The starting design is a helical minibinder of 94 residues that lays its first and third helices against a DUF7674 domain-containing protein from the Rhizobium/Agrobacterium group. Both the structures and the shifts in binding described here are computed, not measured.

Target: MSRISINFTTDLAERFEALKAVFSEHLHDNSGEILPHILVSDYLRRAQQCKNEQWVARFFAALETNFSGDYDDELSELLSVSVLEHIDPLNASDRELIQFLGMRMREEHRRIFGI

Starting design: SKEEERKRERWKRYQSELKDLDVLYNKLMEKRDEEDLTPEIREILEEMKEVYSEIKKVDDKLKKRFDIKDFEEYKKLVSEFLDLYNDLKALKRQ

A model of the two together, with the target as the first chain:
């Protein structure tokens, strides 16, 4: 069960106004069920759309705070799989997000993509 | 080898994401069959169905024998599915 991941993704929408509509849409689409990997990927795409807004840097800082790099840690797995793996360094729009990654997440991203 | 084992472990972590994607896909297909959809939304849902089918085929191959090229194809397909889902949501908001 992903109770930790459900709570984390819910807390992000409580903390960041720009994510509230994404969270509400997710609940509507999924009959009130939270699918953390889908939801956090949707948050990532919202941040990409809003990359010039000041909340985006704070959003990635919040992700970094919860990222240890230990894959036995549920949140580190969630963020690796559903955020870092989806920031493709060969995609121009995705590359712009790399600047927001904190130290641990950036190192893992480099390891994932061999850069 | 250590490198292959590390990549196999990465693929195993994708299984939790795939479970979420399976639930999402089933919800989308139920709505497709139950709702009066615009042609644009119907077309995206058909594309998502095709991509999902390919994800499952590659996942089945990986379960039988892990292969790095198949894992890269799996990742590409999941990204395509999620991009289509984002496009679908954008159309619904119009």
């Amino acid at each position: 069960m992903s109770r930790i991941s459900i709570n984390f993704t819910t807390d992000l929408a409580e903390r960041f106004e720009a994510l509230k509509a994404v969270f509400s849409e997710h609940l509507h689409d999924n009959s009130g069920e939270i699918l953390p990997h889908i939801l956090v990927s949707d948050y990532l795409r919202r941040a990409q759309q809003c990359k010039n807004e000041q909340w985006v840097a704070r959003f990635f800082a919040a992700l970094e705070t919860n990222f240890s790099g230990d894959y036995d840690d549920e949140l580190s797995e969630l963020l690796s799989v559903s955020v870092l793996e989806h920031i493709d360094p060969l995609n121009a729009s995705d590359r712009e997000l790399i600047q927001f990654l904190g130290m641990r997440m950036r190192e893992e991203h480099r390891r994932i993509f061999g850069i | 080898s250590k490198e292959e084992e590390r990549k196999r472990e990465r693929w195993k972590r994708y299984q939790s994401e795939l479970k979420d994607l399976d639930v999402l896909y089933n919800k989308l297909m139920e709505k497709r069959d139950e709702e009066d959809l615009t042609p644009e939304i119907r077309e995206i849902l058909e594309e998502m169905k095709e991509v999902y089918s390919e994800i499952k085929k590659v996942d089945d191959k990986l379960k039988k024998r892990f292969d790095i090229k198949d894992f890269e194809e799996y990742k590409k397909l999941v990204s395509e599915f999620l991009d289509l889902y984002n496009d679908l949501k954008a159309l619904k908001r119009q």

Helix 1 runs from the target's Ile112 and Glu85, past Val81 and His37, to Leu35 and Ile38. Helix 3 forms salt bridges with the target's Glu85, Arg45, Asp42 and Glu25. Each mutant is built on the template, the best design so far. Swapped residues always belong to the binder, and the partners they touch to the target.

## Position 16

The first mutant changes serine 16 to tyrosine in helix 1, where the serine hydrogen-bonds to the target's His37 and Glu77. Computed binding holds about level. The ring gives up both bonds and only grazes His37, which suggests they contribute little.

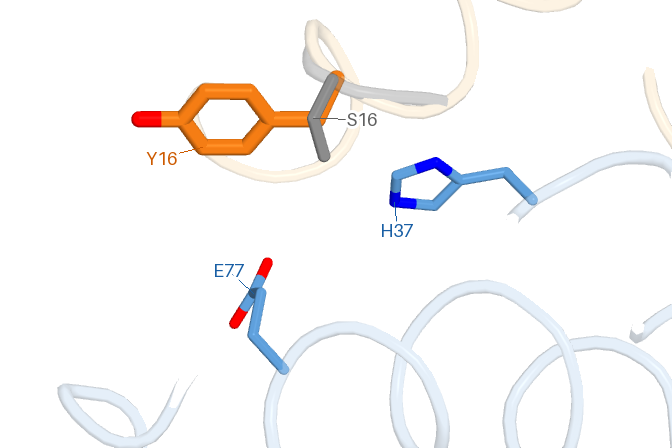
Serine 16 to tyrosine beside His37 and Glu77, with the old side chain gray, the new one orange and target residues blue. Throughout, dashed lines are the polar contacts of just the one model drawn; the text follows the consensus of the predictions, so the two can differ.

## Positions 20, 27, 79 and 85

This mutant combines aspartate 20 to glutamate, lysine 27 to glutamate, serine 79 to isoleucine and tyrosine 85 to phenylalanine. In helix 1, Asp20 nestles against Leu35, His37 and Ile38, hydrogen-bonding to His37's side chain and backbone, while Lys27 skims Asp29, Asn30 and Ser31. In helix 3, Ser79 bonds to His86, and Tyr85 bonds to Asp29 and rests on Ile38.

The modelled interaction gets far weaker, and the binder cannot be placed reliably. Losing hydroxyls and putting an acid near the target's Asp29 could both hurt, but no swap can be singled out.

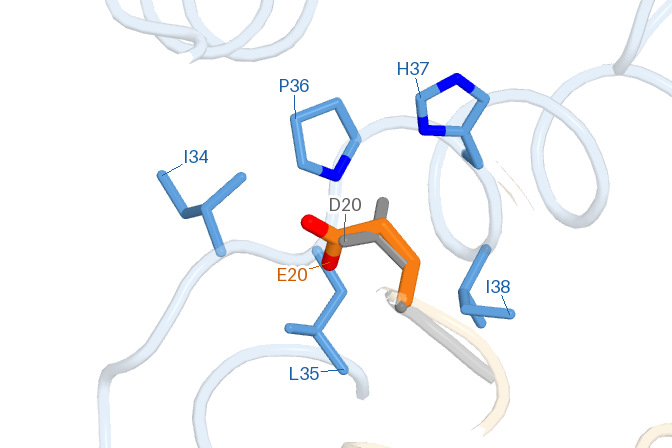
Aspartate 20 to glutamate, overlaid on the template's pose, with target residues Ile34 through Ile38.

## Positions 10, 20, 27 and 85

Next come arginine 10 to serine, aspartate 20 to asparagine, lysine 27 to glutamine and tyrosine 85 to lysine. Arg10, in helix 1, pairs with the target's Glu85 and leans on Ile112; the others sit as just described. Computed binding drops steeply, again with no trustworthy pose. Disturbing several separate contact points at once may be too much.

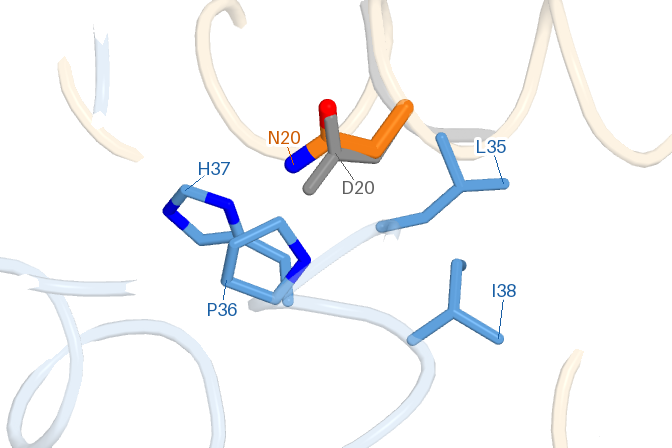
Aspartate 20 to asparagine, overlaid on the template's pose, with target residues Leu35 through Ile38.

## Position 92

Late in helix 3, lysine 92 to tyrosine replaces a side chain that just brushes Asp29. Predicted binding is essentially unchanged. The tyrosine finds no stable partner and other contacts reshuffle, so this position looks peripheral.

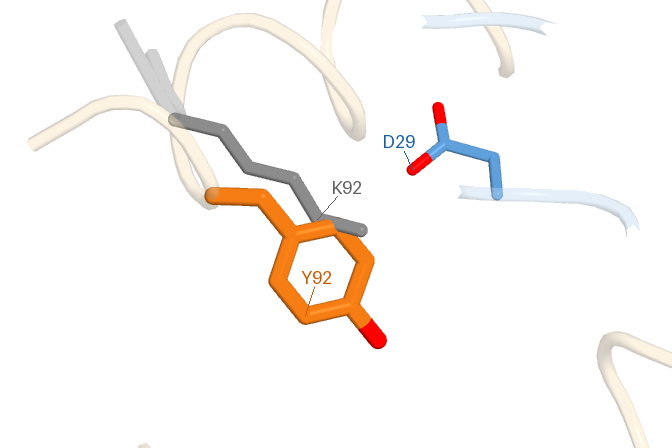
Lysine 92 to tyrosine near the target's Asp29.

## Position 27

The swap of lysine 27 to arginine concerns that light contact with Asp29, Asn30 and Ser31. The mutant is predicted to bind about as tightly as the template. Arginine hydrogen-bonds to Asn30 and forms a salt bridge with Glu33, but such exposed bonds may gain little over bonds to water.

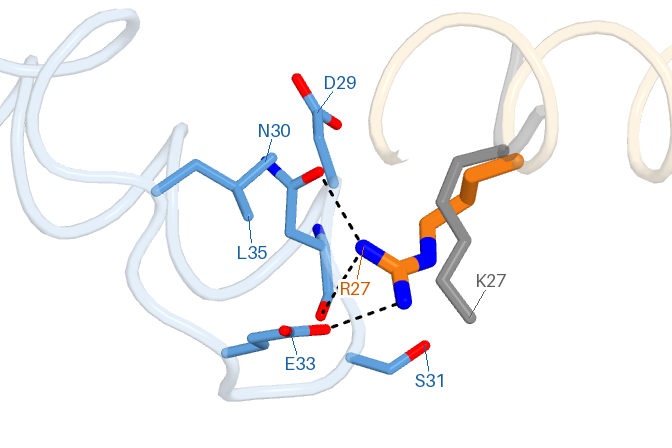
Lysine 27 to arginine with the target's Asp29, Asn30, Ser31, Glu33 and Leu35.

## Position 79

In helix 3, serine 79 to lysine replaces the hydroxyl that bonds to His86. The swap is predicted to boost binding, and this mutant becomes the template.

The lysine itself hardly meets His86. Elsewhere, the binder's Arg10 bonds to the backbone of Ile112, its Arg13 pairs with Glu108 and its Asn86 settles on Arg45, while its Glu17 loses a bond to His86. Added positive charge may suit this acidic target, though the local contacts do not explain the gain.

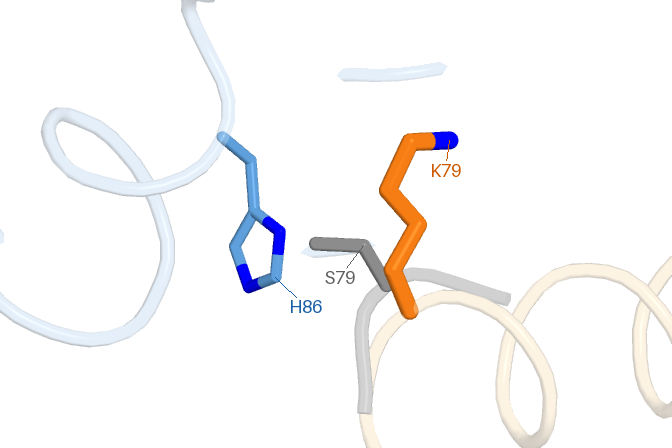
Serine 79 to lysine beside the target's His86.

## Positions 2, 6, 13 and 14

Helix 1 now receives lysine 2 to alanine, arginine 6 to phenylalanine, arginine 13 to leucine and tyrosine 14 to serine. Lys2 and Arg6 have no lasting partners. Arg13 lies on Tyr71 and Glu77 and pairs with Glu108; Tyr14 covers Val81 and Glu85, bonding to the latter.

Computed binding goes up, and all four swaps enter the template. Phe6 lies against Arg111 and Ile112, Leu13 keeps Tyr71, Ser14 scarcely reaches Val81 and Ala2 stays free. The binder's Arg10 gains hydrogen bonds to Tyr71 and Ser80. New hydrophobic contact and more room for Arg10 are plausible reasons, but the credit belongs to the set.

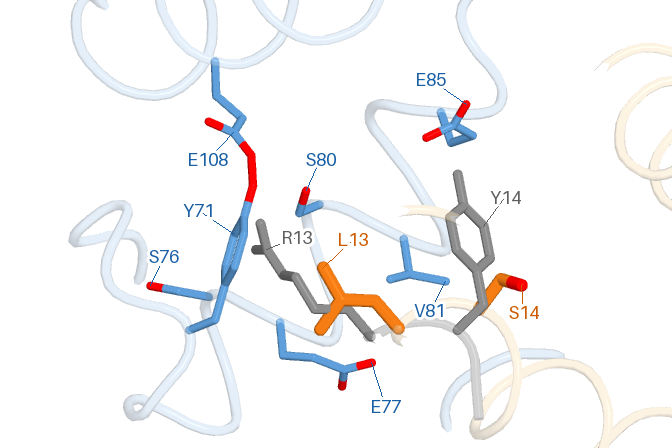
Arginine 13 to leucine and tyrosine 14 to serine, with target residues including Tyr71, Glu77, Val81 and Glu85.

## Positions 13, 17, 75 and 79

Here the swaps are leucine 13 to tryptophan, glutamate 17 to methionine, lysine 75 to arginine and lysine 79 to leucine. Leu13 touches Tyr71, and Glu17 lies on His37 and Val81, bonding to Ser82 and His86. In helix 3, Lys75 pairs with Glu85, and Lys79, in this template, reaches Asp94 and the backbone of His86.

The modelled interaction stays much the same. Trp13 spreads from Tyr71 to Val81, Met17 covers His37, Val81 and Ser82, Arg75 keeps the salt bridge and Leu79 rests on His86. The extra packing may be offset by lost polar contacts, including those from the binder's Arg10 to Tyr71 and the Ser80 backbone.

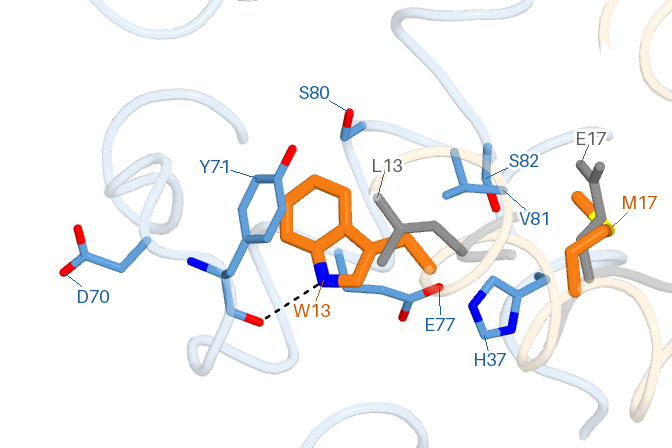
Glutamate 17 to methionine and leucine 13 to tryptophan, with target residues including His37, Tyr71, Val81 and Ser82.

## Position 85

With tyrosine 85 to tryptophan, the ring that bonds to Asp29 and lies against Ile38 and Asp42 grows larger. Computed binding hardly moves. Tryptophan rests on Asp29 and bonds to Asp42, so either aromatic donor seems to suit these acids.

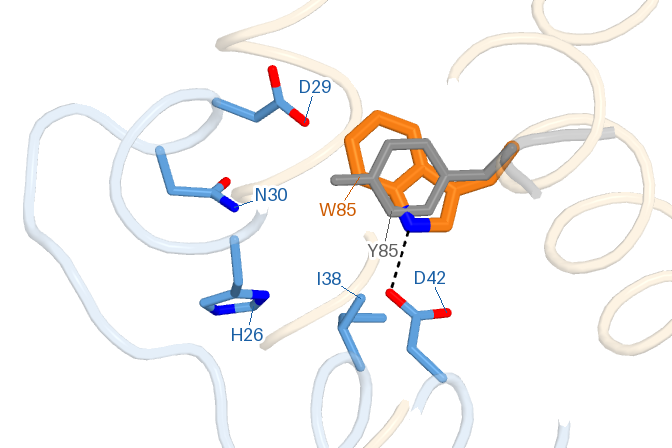
Tyrosine 85 to tryptophan among the target's His26, Asp29, Asn30, Ile38 and Asp42.

## Position 23

The swap of valine 23 to isoleucine lengthens a helix 1 side chain resting on the target's loop residue Leu35. No real change in binding is predicted. Isoleucine makes the same contact, its extra carbon apparently finding nothing more to cover.

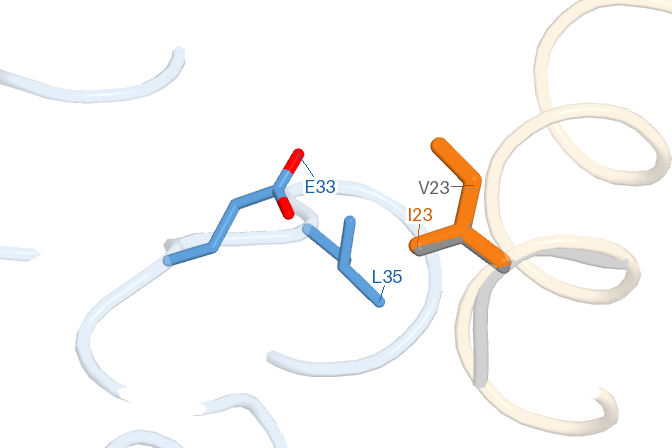
Valine 23 to isoleucine near the target's Glu33 and Leu35.

## Positions 13, 20, 23 and 27

Along helix 1, this mutant carries leucine 13 to asparagine, aspartate 20 to threonine, valine 23 to threonine and lysine 27 to arginine. The old residues touch Tyr71, the patch around His37, Leu35 and Asn30, respectively.

It is predicted to bind far more weakly, and in a different pose. Asn13 ends up near Arg45, Thr20 bonds to His86, Thr23 meets Val81 and Glu85, and Arg27 pairs with Glu85. Since Arg27 alone was neutral earlier, suspicion falls on the other swaps, which remove hydrophobic contacts and the aspartate that may set the helix's register.

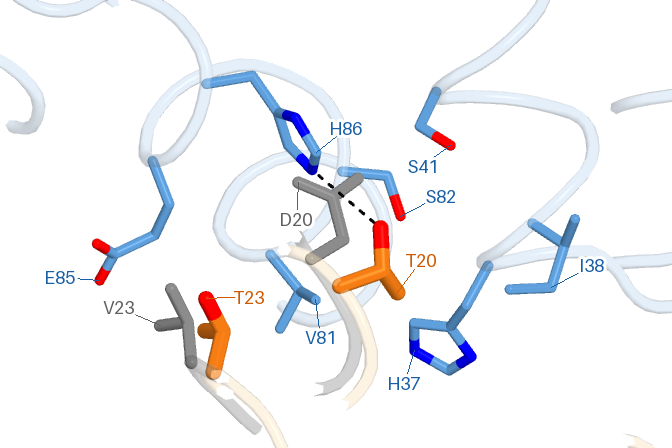
Aspartate 20 to threonine and valine 23 to threonine, with the template overlaid on the mutant's pose, near the target's His37, Ile38, Val81, Glu85 and His86.

## Position 86

In helix 3, asparagine 86 to glycine removes a side chain lying against Arg45. Computed binding stays put. Glycine barely reaches Arg45, but the binder's Asp87 now pairs with it, perhaps compensating.

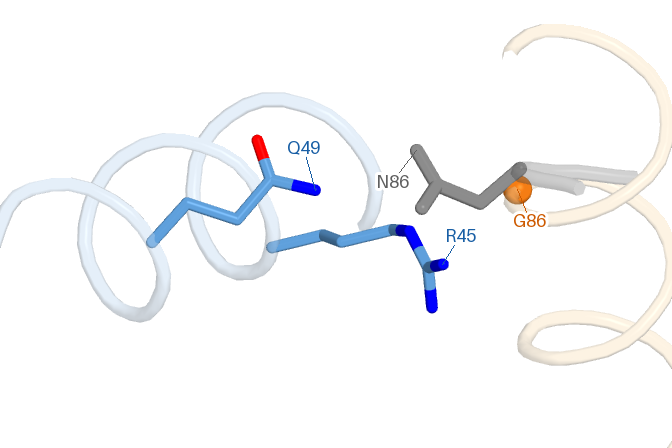
Asparagine 86 to glycine near the target's Arg45 and Gln49.

## Position 10

The lone swap is arginine 10 to tryptophan. In this template the arginine pairs with Glu85 and Glu108, bonds to Tyr71 and Ser80, and leans on Ile112. The change is predicted to impair binding. Tryptophan fills the site and bonds to Glu85, but forms no salt bridges. A pocket flanked by glutamates seems to need charge and hydrogen-bond donors more than bulk.

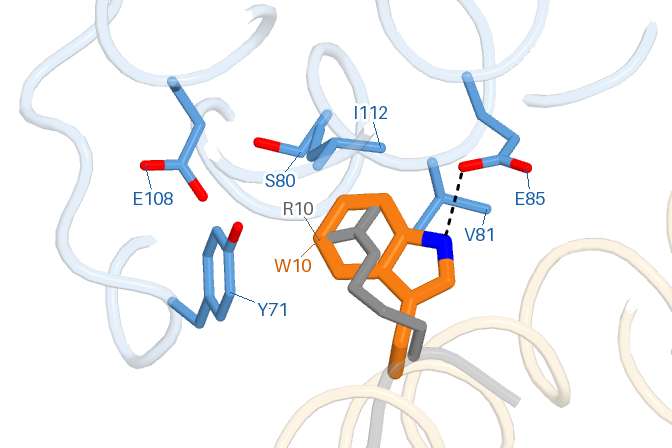
Arginine 10 to tryptophan among the target's Tyr71, Ser80, Val81, Glu85, Glu108 and Ile112.

## Positions 10, 24, 86 and 92

This mutant has arginine 10 to proline, leucine 24 to lysine, asparagine 86 to alanine and lysine 92 to leucine. Arg10 occupies that pocket, Leu24 touches Ile38, Asn86 meets Arg45 and Lys92 now pairs with Asp29.

The modelled interaction gets much weaker. Pro10 and Leu92 lack steady partners, Lys24 turns to Asn30 and Leu35, and Ala86 stays on Arg45. The binder's Phe6 also leaves Arg111 and Ile112. Proline is the likeliest cause, since it removes the arginine and can distort a helix, though it is not tested alone.

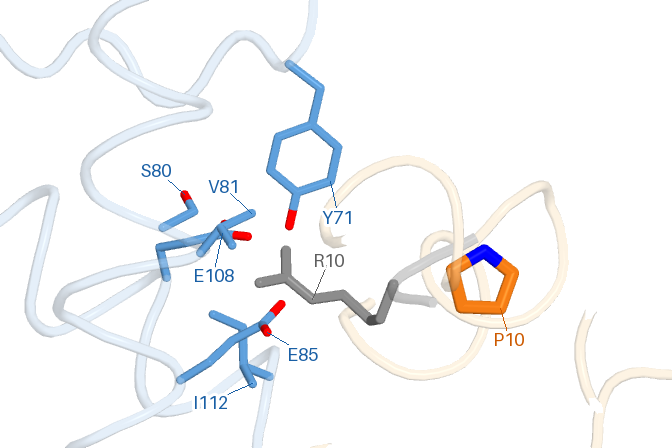
Arginine 10 to proline among the target's Tyr71, Ser80, Val81, Glu85, Glu108 and Ile112.

## Position 17

With glutamate 17 to leucine, helix 1 trades away the carboxylate that bonds to Ser82 and His86. Predicted binding remains comparable. Leucine keeps the packing on His37 and Val81, which may be what counts here. The binder's Lys79 also releases Asp94, so that bridge looks dispensable.

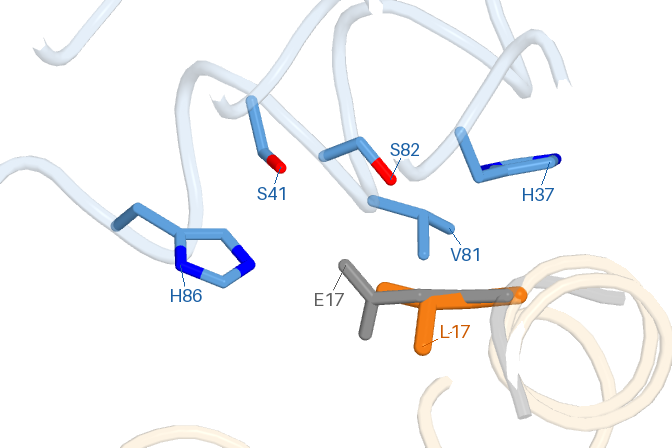
Glutamate 17 to leucine with the target's His37, Ser41, Val81, Ser82 and His86.

## Positions 16, 75, 83 and 93

The swaps are serine 16 to histidine, lysine 75 to glutamate, aspartate 83 to glycine and arginine 93 to lysine. Ser16 bonds to His37 and Glu77; the others, in helix 3, pair with Glu85, Arg45 and Glu25, respectively.

Computed binding shows little change. His16 rests on Glu77 and Lys93 keeps its bridge, but Gly83 loses contact and Glu75 faces the like charge of Glu85. The original bridges at 75 and 83 probably contribute little.

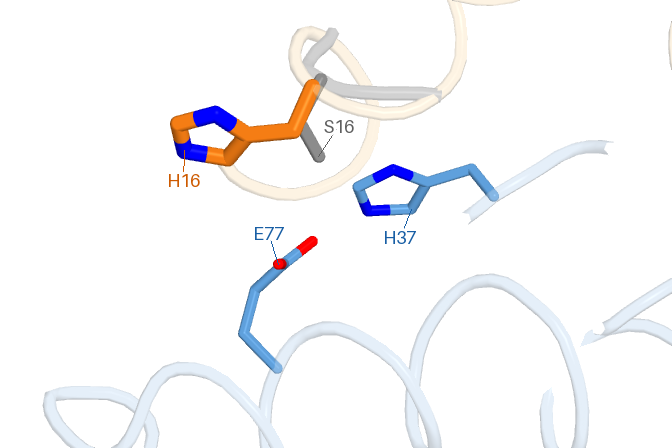
Serine 16 to histidine beside the target's His37 and Glu77.

## Position 83

Taken alone, aspartate 83 to serine removes the acid paired with Arg45. The modelled interaction is about as strong as before. Serine has no steady partner, further suggesting that this salt bridge is optional.

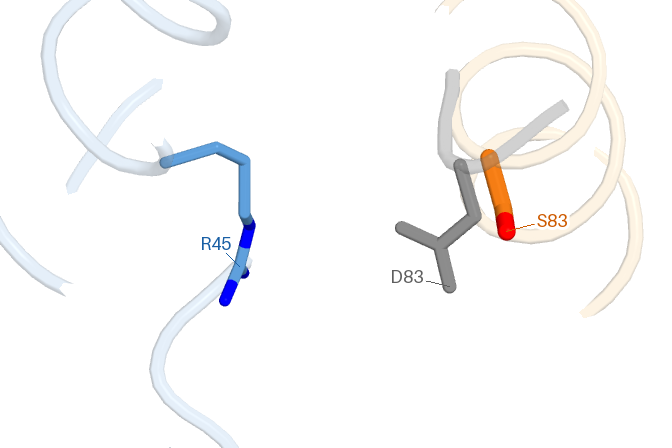
Aspartate 83 to serine near the target's Arg45.

## Position 16 again

The swap of serine 16 to glycine removes the hydroxyl bonded to His37 and Glu77. It is predicted to leave binding about where it was. Glycine bonds to His37 through its backbone, and as with tyrosine and histidine, side-chain identity seems to matter little.

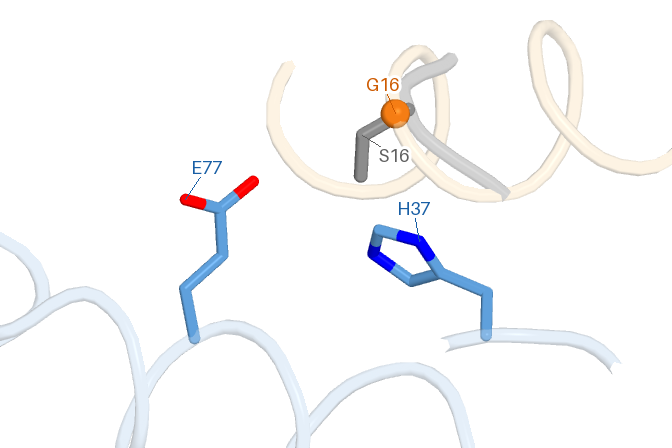
Serine 16 to glycine beside the target's His37 and Glu77.

## Positions 6, 20, 23 and 24

Helix 1 takes phenylalanine 6 to tyrosine, aspartate 20 to tyrosine, valine 23 to tyrosine and leucine 24 to phenylalanine. Phe6 touches Arg111 and Ile112, Asp20 bonds to His37, and Val23 and Leu24 cover Leu35 and Ile38.

Computed binding comes out roughly even. Tyr6 keeps the same partners, Tyr20 lies along Leu35 through Ile38, Tyr23 bonds to Glu33, and Phe24 spans Asn30, Leu35 and Ile38. Asp20 is therefore replaceable in this setting, perhaps because aromatic packing makes up for its hydrogen bonds.

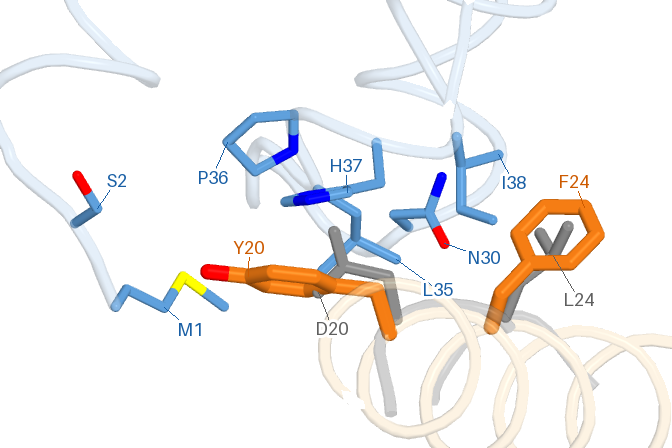
Aspartate 20 to tyrosine and leucine 24 to phenylalanine, with target residues including Asn30 and Leu35 through Ile38.

## What the target wants

The best design carries Ala2, Phe6, Leu13, Ser14 and Lys79. Its interface is confidently modelled, and it is predicted to bind far more tightly than the start.

Final design: SAEEEFKRERWKLSQSELKDLDVLYNKLMEKRDEEDLTPEIREILEEMKEVYSEIKKVDDKLKKRFDIKDFEEYKKLVKEFLDLYNDLKALKRQ

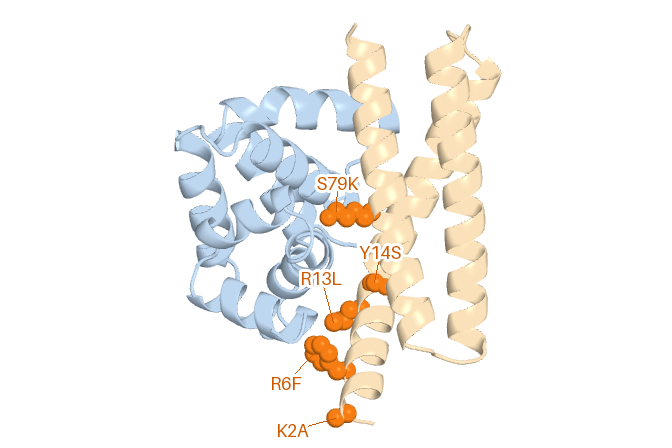
The final complex, target pale blue and binder pale orange, with side chains that differ from the start as orange spheres.

The predictions most clearly favor arginine at binder position 10, between the target's Glu85 and Glu108. Around it they favor an aromatic at 6 against Ile112, a hydrophobic residue at 13 on Tyr71 and a small one at 14, a combination gained only as a group. Position 17 takes glutamate or a nonpolar chain over His37 and Val81. The target's Leu35, His37 and Ile38 suit aspartate at 20 with hydrophobic residues at 23 and 24, or an all-aromatic set.

On helix 3, the predictions prefer lysine to serine at 79 and accept tyrosine or tryptophan at 85. Positions 16, 83, 86 and 92 look permissive, and extra exposed salt bridges bring little. The things to avoid are replacing Arg10, putting proline in helix 1, and stripping several of the main packing or hydrogen-bonding contacts at once with nothing to take their place.